# Mutating a minibinder against an archaeal protein

Our target is a conserved archaeal protein from Sulfolobus acidocaldarius.

Target sequence: MIRFTVCKDFPSHIKNQVWQIASDVKRMTEFWRGIKELNVVKNGDFYEGSVHFAFPASGKIRIEIENSLVRLVYLSGPMKGTQEISINETKLCSNWNVKLNFPYLLFERWIRDHFEQGARNALKRIVDSVQDSS

Starting binder sequence: MSEEALKKAIEVAEELIEKMKEAGFSEAEISAVRAVLAAFLEYIKEDGDEEELKRFIAHLKRLIELVEEIRERRRRRR

Folding the sequences together gives this model.
């Protein structure tokens, strides 16, 4: 089981701009570079479709958006579980709770380190994009 | 990324596969692991760096040790 949380701080006056970028499903691959393609369509209150990861693996995904939370639900492929992107007044966070399928399970420690670093980089890109444009 | 480091990673990956065969893993299991190893090595070659490759090699070596332990347990069963 891969479980971790990483956060990026930001000054509170840019919270709304940070969230507008962080919750924009259409721009997600600009910031989450572990995702090469995200082919989803809106179906009511959520998105669903397919995800293609930077390592050549693919799966089914559902994306649920709430006021201060985006939940990526990985339904099939190399893993099952969730990544939740959340925001408060000063932090943008990524919370992971996924179980790897065989054979990826054999590489769990390496994959965890990879996901954690990728999440740190994505959160940084999001916050920096708001700060650099000011 | 150095050609030597990539060649070492391929050598260790091939050793892992050979050890899995010796330990009695199924053809389906071995085929799945080959596919994932190939995918990860290609990803590291295209988008990774030397430090990520070194960590990957270290992980493969730990997997080889685990597989050898599995082989010893299976060999001792009567």
């Amino acid at each position: 089981m891969i479980r971790f949380t990483v956060c990026k701080d930001f000054p509170s006056h840019i919270k709304n701009q940070v969230w507008q970028i962080a919750s924009d499903v259409k721009r997600m691959t600009e910031f989450w570079r572990g995702i090469k393609e995200l082919n989803v369509v809106k179906n009511g209150d959520f998105y669903e479709g397919s995800v293609h990861f930077a390592f050549p693996a693919s799966g089914k995904i559902r994306i649920e958006i709430e006021n201060s939370l985006v939940r990526l639900v990985y339904l099939s492929g190399p893993m099952k579980g969730t990544q939740e992107i959340s925001i408060n007044e000063t932090k943008l966070c990524s919370n992971w709770n996924v179980k790897l399928n065989f054979p990826y399970l054999l590489f769990e420690r390496w994959i965890r380190d990879h996901f954690e670093q990728g999440a740190r980089n994505a959160l940084k890109r999001i916050v920096d994009s708001v700060q650099d444009s000011s | 990324m150095s050609e030597e480091a990539l060649k070492k990673a391929i050598e260790v990956a091939e050793e892992l596969i050979e050890k899995m065969k010796e330990a009695g893993f199924s053809e389906a299991e071995i085929s799945a692991v080959r596919a994932v190893l190939a995918a990860f090595l290609e990803y590291i070659k295209e988008d990774g760096d030397e430090e990520e490759l070194k960590r990957f090699i270290a992980h493969l070596k730990r997997l080889i040790e685990l597989v050898e332990e599995i082989r010893e347990r299976r060999r001792r069963r009567r």

Everything we say here about structures and binding comes from computed predictions, not measurements.

## V36A, F40P and L66F

The starting design is our first reference. On its second helix, V36 touches target P103, Y104 and F107, while F40 lies against target F55, Y104, F107, W110 and I111. L66, on the third helix, has no steady contact.

With V36A, F40P and L66F, the modelled interaction gets much weaker, and no reliable placement emerges. Proline is a natural suspect, since it removes a large ring and tends to break helices.

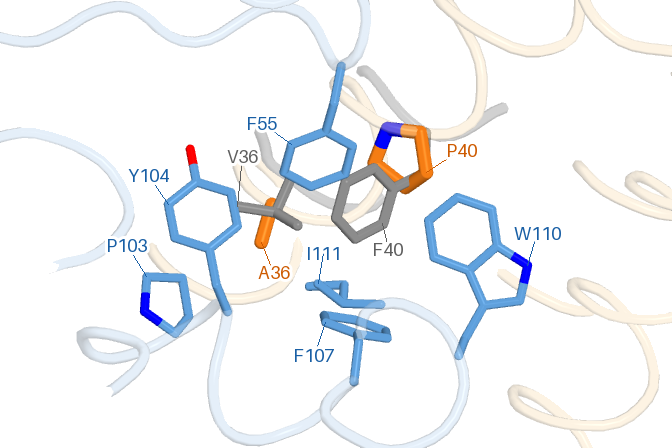
F40P and V36A near target F55, Y104, F107 and W110, with old side chains gray, new ones orange and target residues blue. The close-ups each come from a single predicted structure, whose polar contacts are dashed; the text counts only contacts that most of the models share.

## A32G, V33L and F56M

Binder A32 rests on target P103, V33 grazes the surface around it, and F56 meets target F107 and W110. This mutant weakens the modelled interaction.

L33 now sits against target F107 and M56 keeps both partners, but G32 only brushes the proline, and binder Y43 loses its hydrogen bond to target H114. Those losses may outweigh the gain.

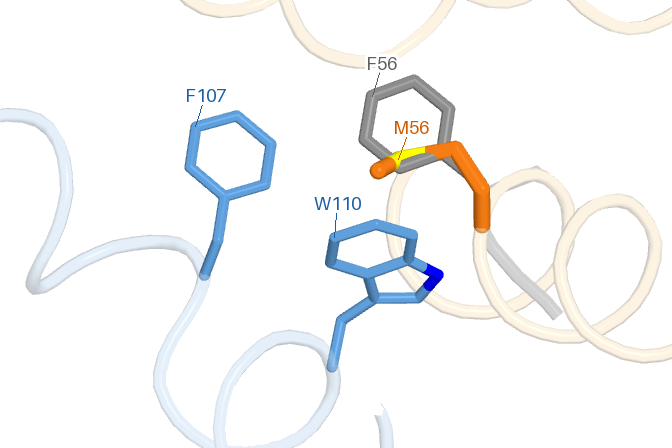
F56M beside target F107 and W110.

## E29Q and F40L

Now take E29, which touches target F102, along with the broadly connected F40. After E29Q and F40L, the modelled interaction is weaker.

Q29 keeps its partner. L40 holds target F55, F107 and W110 but misses Y104 and I111. The lost charge or the reduced reach could matter, and this pair cannot tell us which.

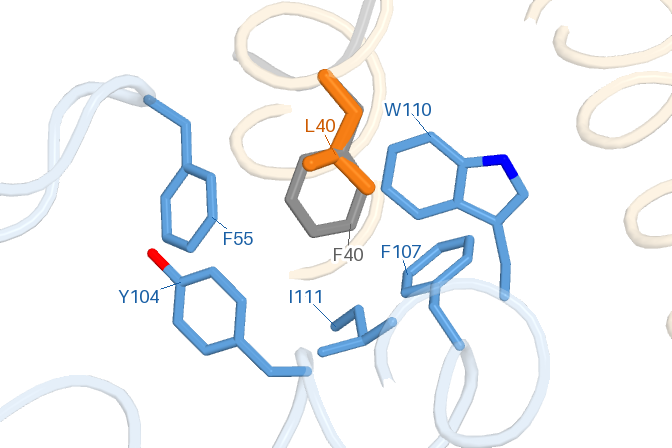
F40L among target F55, Y104, F107, W110 and I111.

## A32W and L63F

Here aromatic rings replace A32, next to target P103, and L63, against target L106 and F107. We get a far weaker modelled interaction, with no dependable pose. Plausibly, one or both sites lack the room.

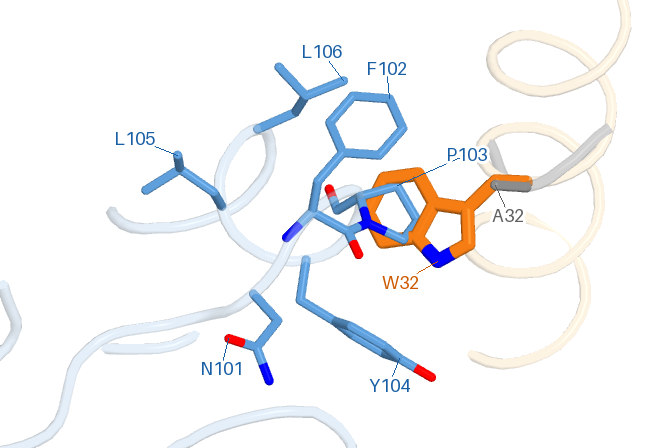
A32W laid onto the reference pose, beside target residues N101 to L106.

## V33T, A39V and L60S

Binder V33 and L60 both skim target F107, and A39 sits against target P56. With these three mutations, the modelled interaction weakens sharply.

The binder's position becomes uncertain. Threonine and serine put polar groups where hydrophobic ones were, which may unsettle the binder's own packing.

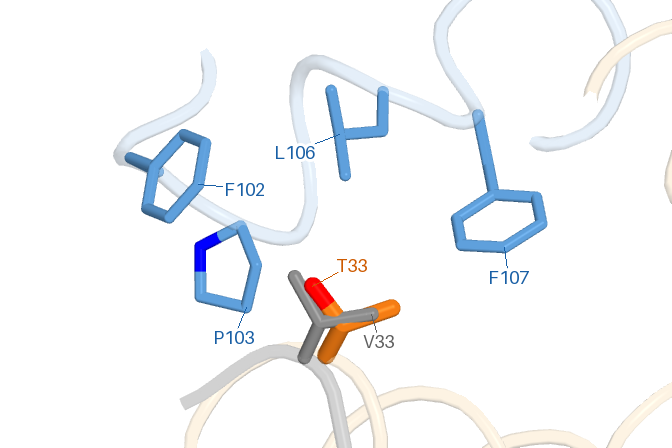
V33T near target F102, P103, L106 and F107.

## A32S, A39P and R62N

The two binder alanines touch target P103 and P56 respectively, and R62 lies near another positive charge, target R109. The mutant's modelled interaction is much weaker.

There is no trustworthy complex to inspect, but a proline within the second helix could well mask any relief of charge repulsion.

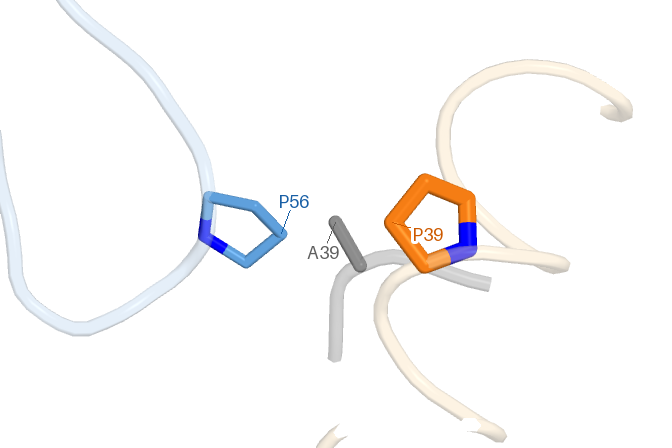
A39P beside target P56.

## F40L and E52M

We return to F40L, amid the target's aromatic rings, now paired with E52M on the third helix, where the glutamate touches target W110. The modelled interaction gets stronger, and this mutant becomes the reference.

L40 contacts target F55, F107 and W110. M52 lies against that tryptophan and adds a backbone hydrogen bond to it. Since F40L also appears in a losing pair, the accompanying mutation seems to matter.

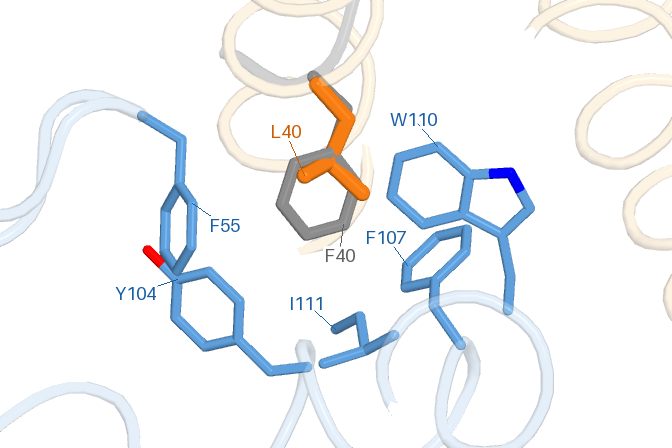
F40L with target F55, F107, W110 and their neighbours.

## H59S, R62D and L63A

On the third helix, H59 touches target F107 and W110 and hydrogen-bonds to the backbone of target L106. R62 leans on target R109, and L63 on target L106 and F107. Shortening all three strengthens the modelled interaction, so we carry them forward.

D62 makes a salt bridge with target R109, while S59 keeps target W110 and A63 keeps target L106. Binder L16 and V33 gain contacts, though Y43 loses its hydrogen bond and F56 leaves target F107. Turning repulsion into attraction is a likely contributor, and smaller neighbours may let the helices settle differently.

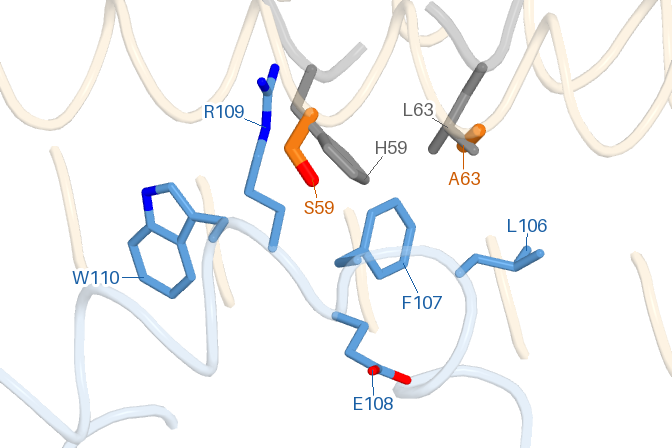
H59S and L63A beside target residues L106 to W110.

## A58D and L66F

Binder A58 only just reaches target R109, and L66 grazes target L106. With both mutated, the modelled interaction is about the same, and the reference stays.

D58 gains a backbone hydrogen bond to the arginine, and F66 rests on the leucine. Apparently, extra contacts at the rim need not add much.

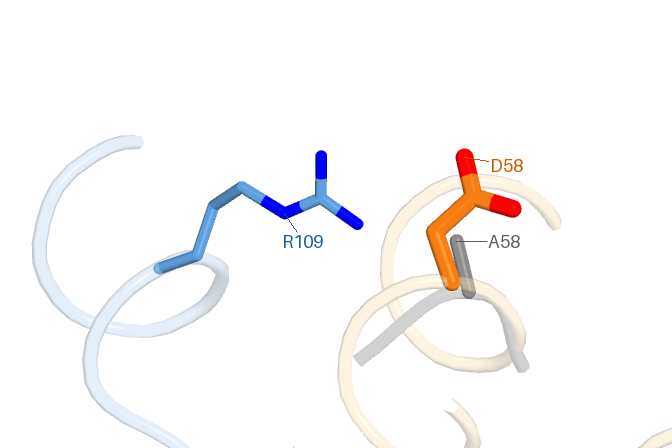
A58D beside target R109.

## L40Q and D62M

L40 sits among target F55, F107 and W110, and D62 pairs with target R109. Substitute glutamine and methionine, and the modelled interaction becomes far weaker, without a credible pose.

A polar amide probably suits the aromatic patch poorly, and methionine cannot form the salt bridge. Either could be responsible.

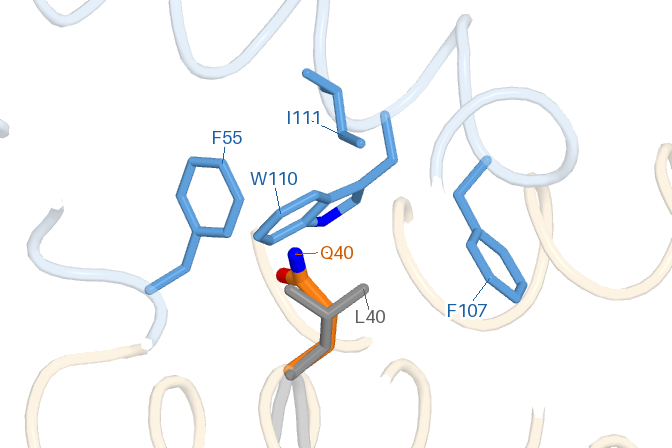
L40Q laid onto the reference pose, among target F55, F107, W110 and I111.

## L40W and Y43M

That same leucine now becomes tryptophan, while methionine replaces Y43, which spans target A54, F55, W110 and H114. The modelled interaction hardly changes, so we keep neither.

W40 trades target F55 for Y104 and I111, M43 retains only target H114, and contacts shift elsewhere. Gains and losses may be cancelling.

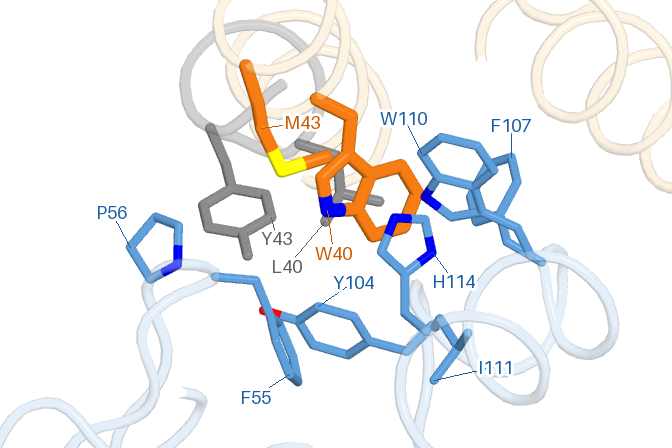
L40W and Y43M near target F55, Y104, W110, I111 and H114.

## E27R and L37A

Both positions are on the second helix, where E27 has no steady target partner and L37 touches target F107. The result is a stronger modelled interaction, and both mutations join the reference.

R27 still has no steady partner, and A37 still touches the ring. Binder F56 regains target F107 as binder L16 loses it. The smaller residue may permit a better fit, or the charge reversal may act indirectly; the contacts don't settle it.

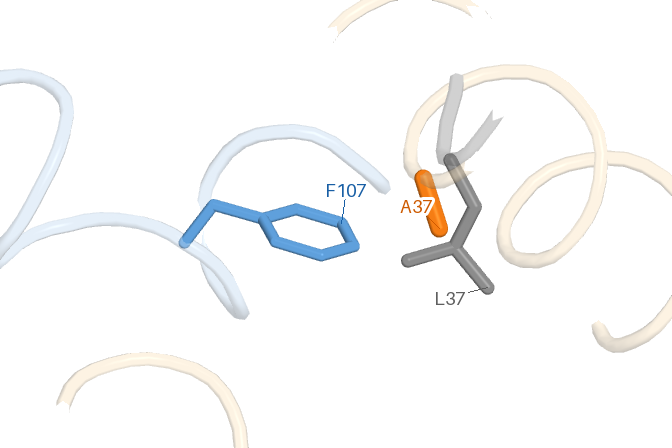
L37A beside target F107.

## A39G and K61R

A39 touches target P56, while K61 makes no lasting contact. These mutations leave the modelled interaction roughly level, and the reference stands.

G39 scarcely reaches the proline, R61 stays unengaged, and binder A58 gains a backbone hydrogen bond to target R109. The methyl group at position 39 seems dispensable here.

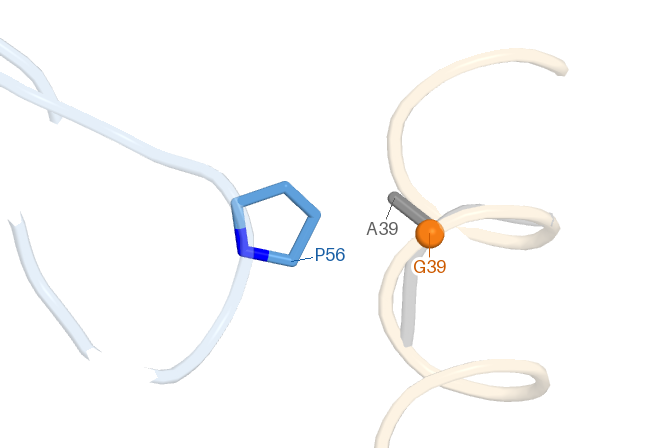
A39G beside target P56.

## E29I and L40M

E29 lies against target F102, and L40 against target F55, F107 and W110. With isoleucine and methionine in their places, the modelled interaction gets much weaker.

I29 keeps its contact, but M40 loses target F55, and binder M20, A37 and S59 lose contacts too, suggesting a wider loosening. Notice that both mutants lacking E29 fare badly, although both also change position 40.

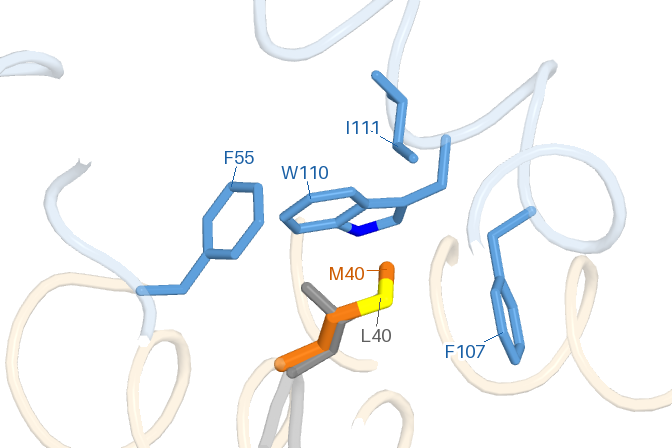
L40M among target F55, F107, W110 and I111.

## M52E and A58D

M52, with its packing and backbone hydrogen bond to target W110, reverts to glutamate. A58, grazing target R109, becomes aspartate. The modelled interaction holds about steady, as does our reference.

E52 keeps the packing without the bond, D58 meets the arginine, and binder S59 gains a hydrogen bond to the backbone of target F107. One bond may compensate for the other.

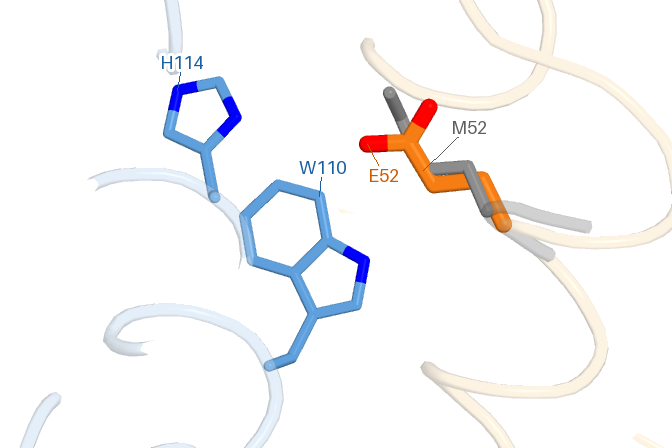
M52E near target W110 and H114.

## E18R, E50A and M52E

The same reversal beside target W110 comes with mutations at E18, on the first helix, and E50, on the third, neither in steady target contact. We see essentially no change in the modelled interaction and adopt none.

R18 and A50 remain unengaged, and the same exchange of hydrogen bonds occurs. These outlying charges appear to matter little.

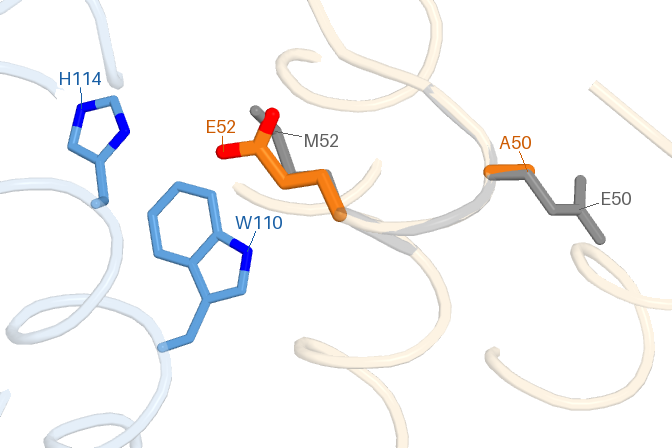
M52E and E50A with target W110 and H114.

## E42R and M52E

This time the mutation of M52, against target W110, accompanies that of E42, which has no regular partner. Again the modelled interaction is comparable, and the reference remains.

R42 finds no partner either, while E52 and S59 behave as before. In this background, then, the binder's methionine looks unnecessary.

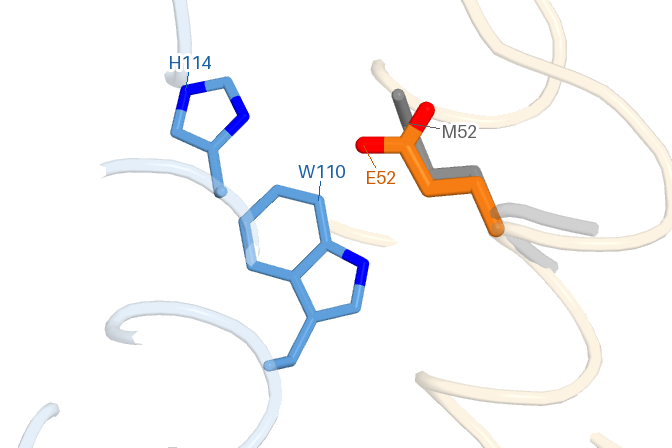
M52E alongside target W110 and H114.

## V33Y, S59E and A63W

V33 nestles among target F102, P103, L106 and F107, S59 touches target W110, and A63 touches target L106. Enlarging all three makes the modelled interaction far weaker.

Yet E59 gains a salt bridge to target R109, and both E59 and W63 hydrogen-bond to the target backbone. Meanwhile Y33 loses target F102 and P103, binder M20 loses target L106, and binder F56 loses target W110. The new polar bonds probably cannot repay the disturbed hydrophobic fit.

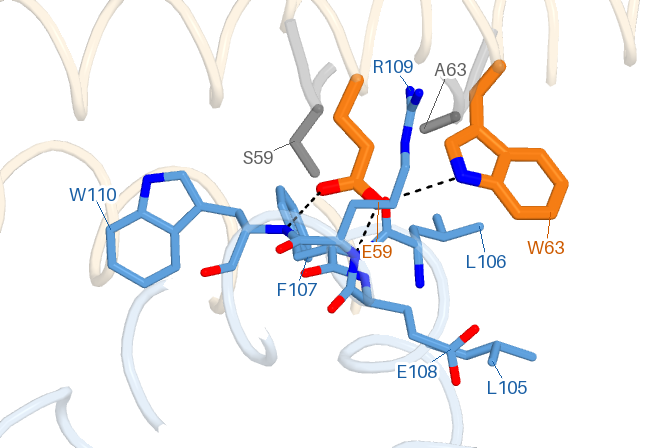
S59E and A63W beside target residues L105 to W110.

## A39G and L66F

A39 rests on target P56, and L66 brushes target L106. Mutating them together gives much the same modelled interaction, so neither is kept.

F66 settles onto the leucine as binder M20 loses it, and G39 nearly lets go of the proline. This looks like an even trade.

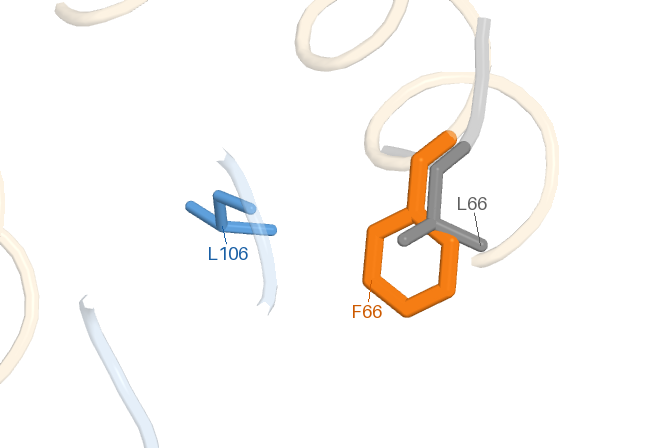
L66F beside target L106.

## E27R, L37A, F40L, E52M, H59S, R62D and L63A

Our best design carries these mutations. Its modelled interaction is much stronger than the starting design's, and its interface is confidently predicted.

Final binder sequence: MSEEALKKAIEVAEELIEKMKEAGFSRAEISAVRAVAAALLEYIKEDGDEEMLKRFIASLKDAIELVEEIRERRRRRR

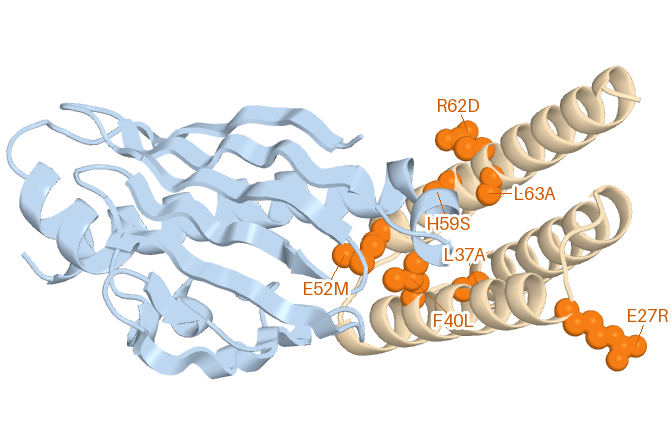
The final complex, with the target pale blue, the binder pale orange and side chains that differ from the start as orange spheres.

So what does this target want? The predictions favor hydrophobic cover for its F107 and W110, supplied by binder V36, L40, I44, F56 and L60. Binder V33 covers the target's F102, P103 and L106, while L40 and Y43 reach target F55. Leucine serves at position 40, and aromatic rings also appear acceptable.

Opposite target R109, they favor a negative charge at binder position 62, together with small residues at 59 and 63. They also lean toward keeping E29, alanine at 32 and 37, and valine at 33, while position 52 accepts methionine or glutamate. Because the mutations come in groups, each preference is an inference.

The predictions argue against proline in the second helix, polar replacements at 33, 40 or 60, and bulky rings at 32, 33 or 63, even when new hydrogen bonds come with them.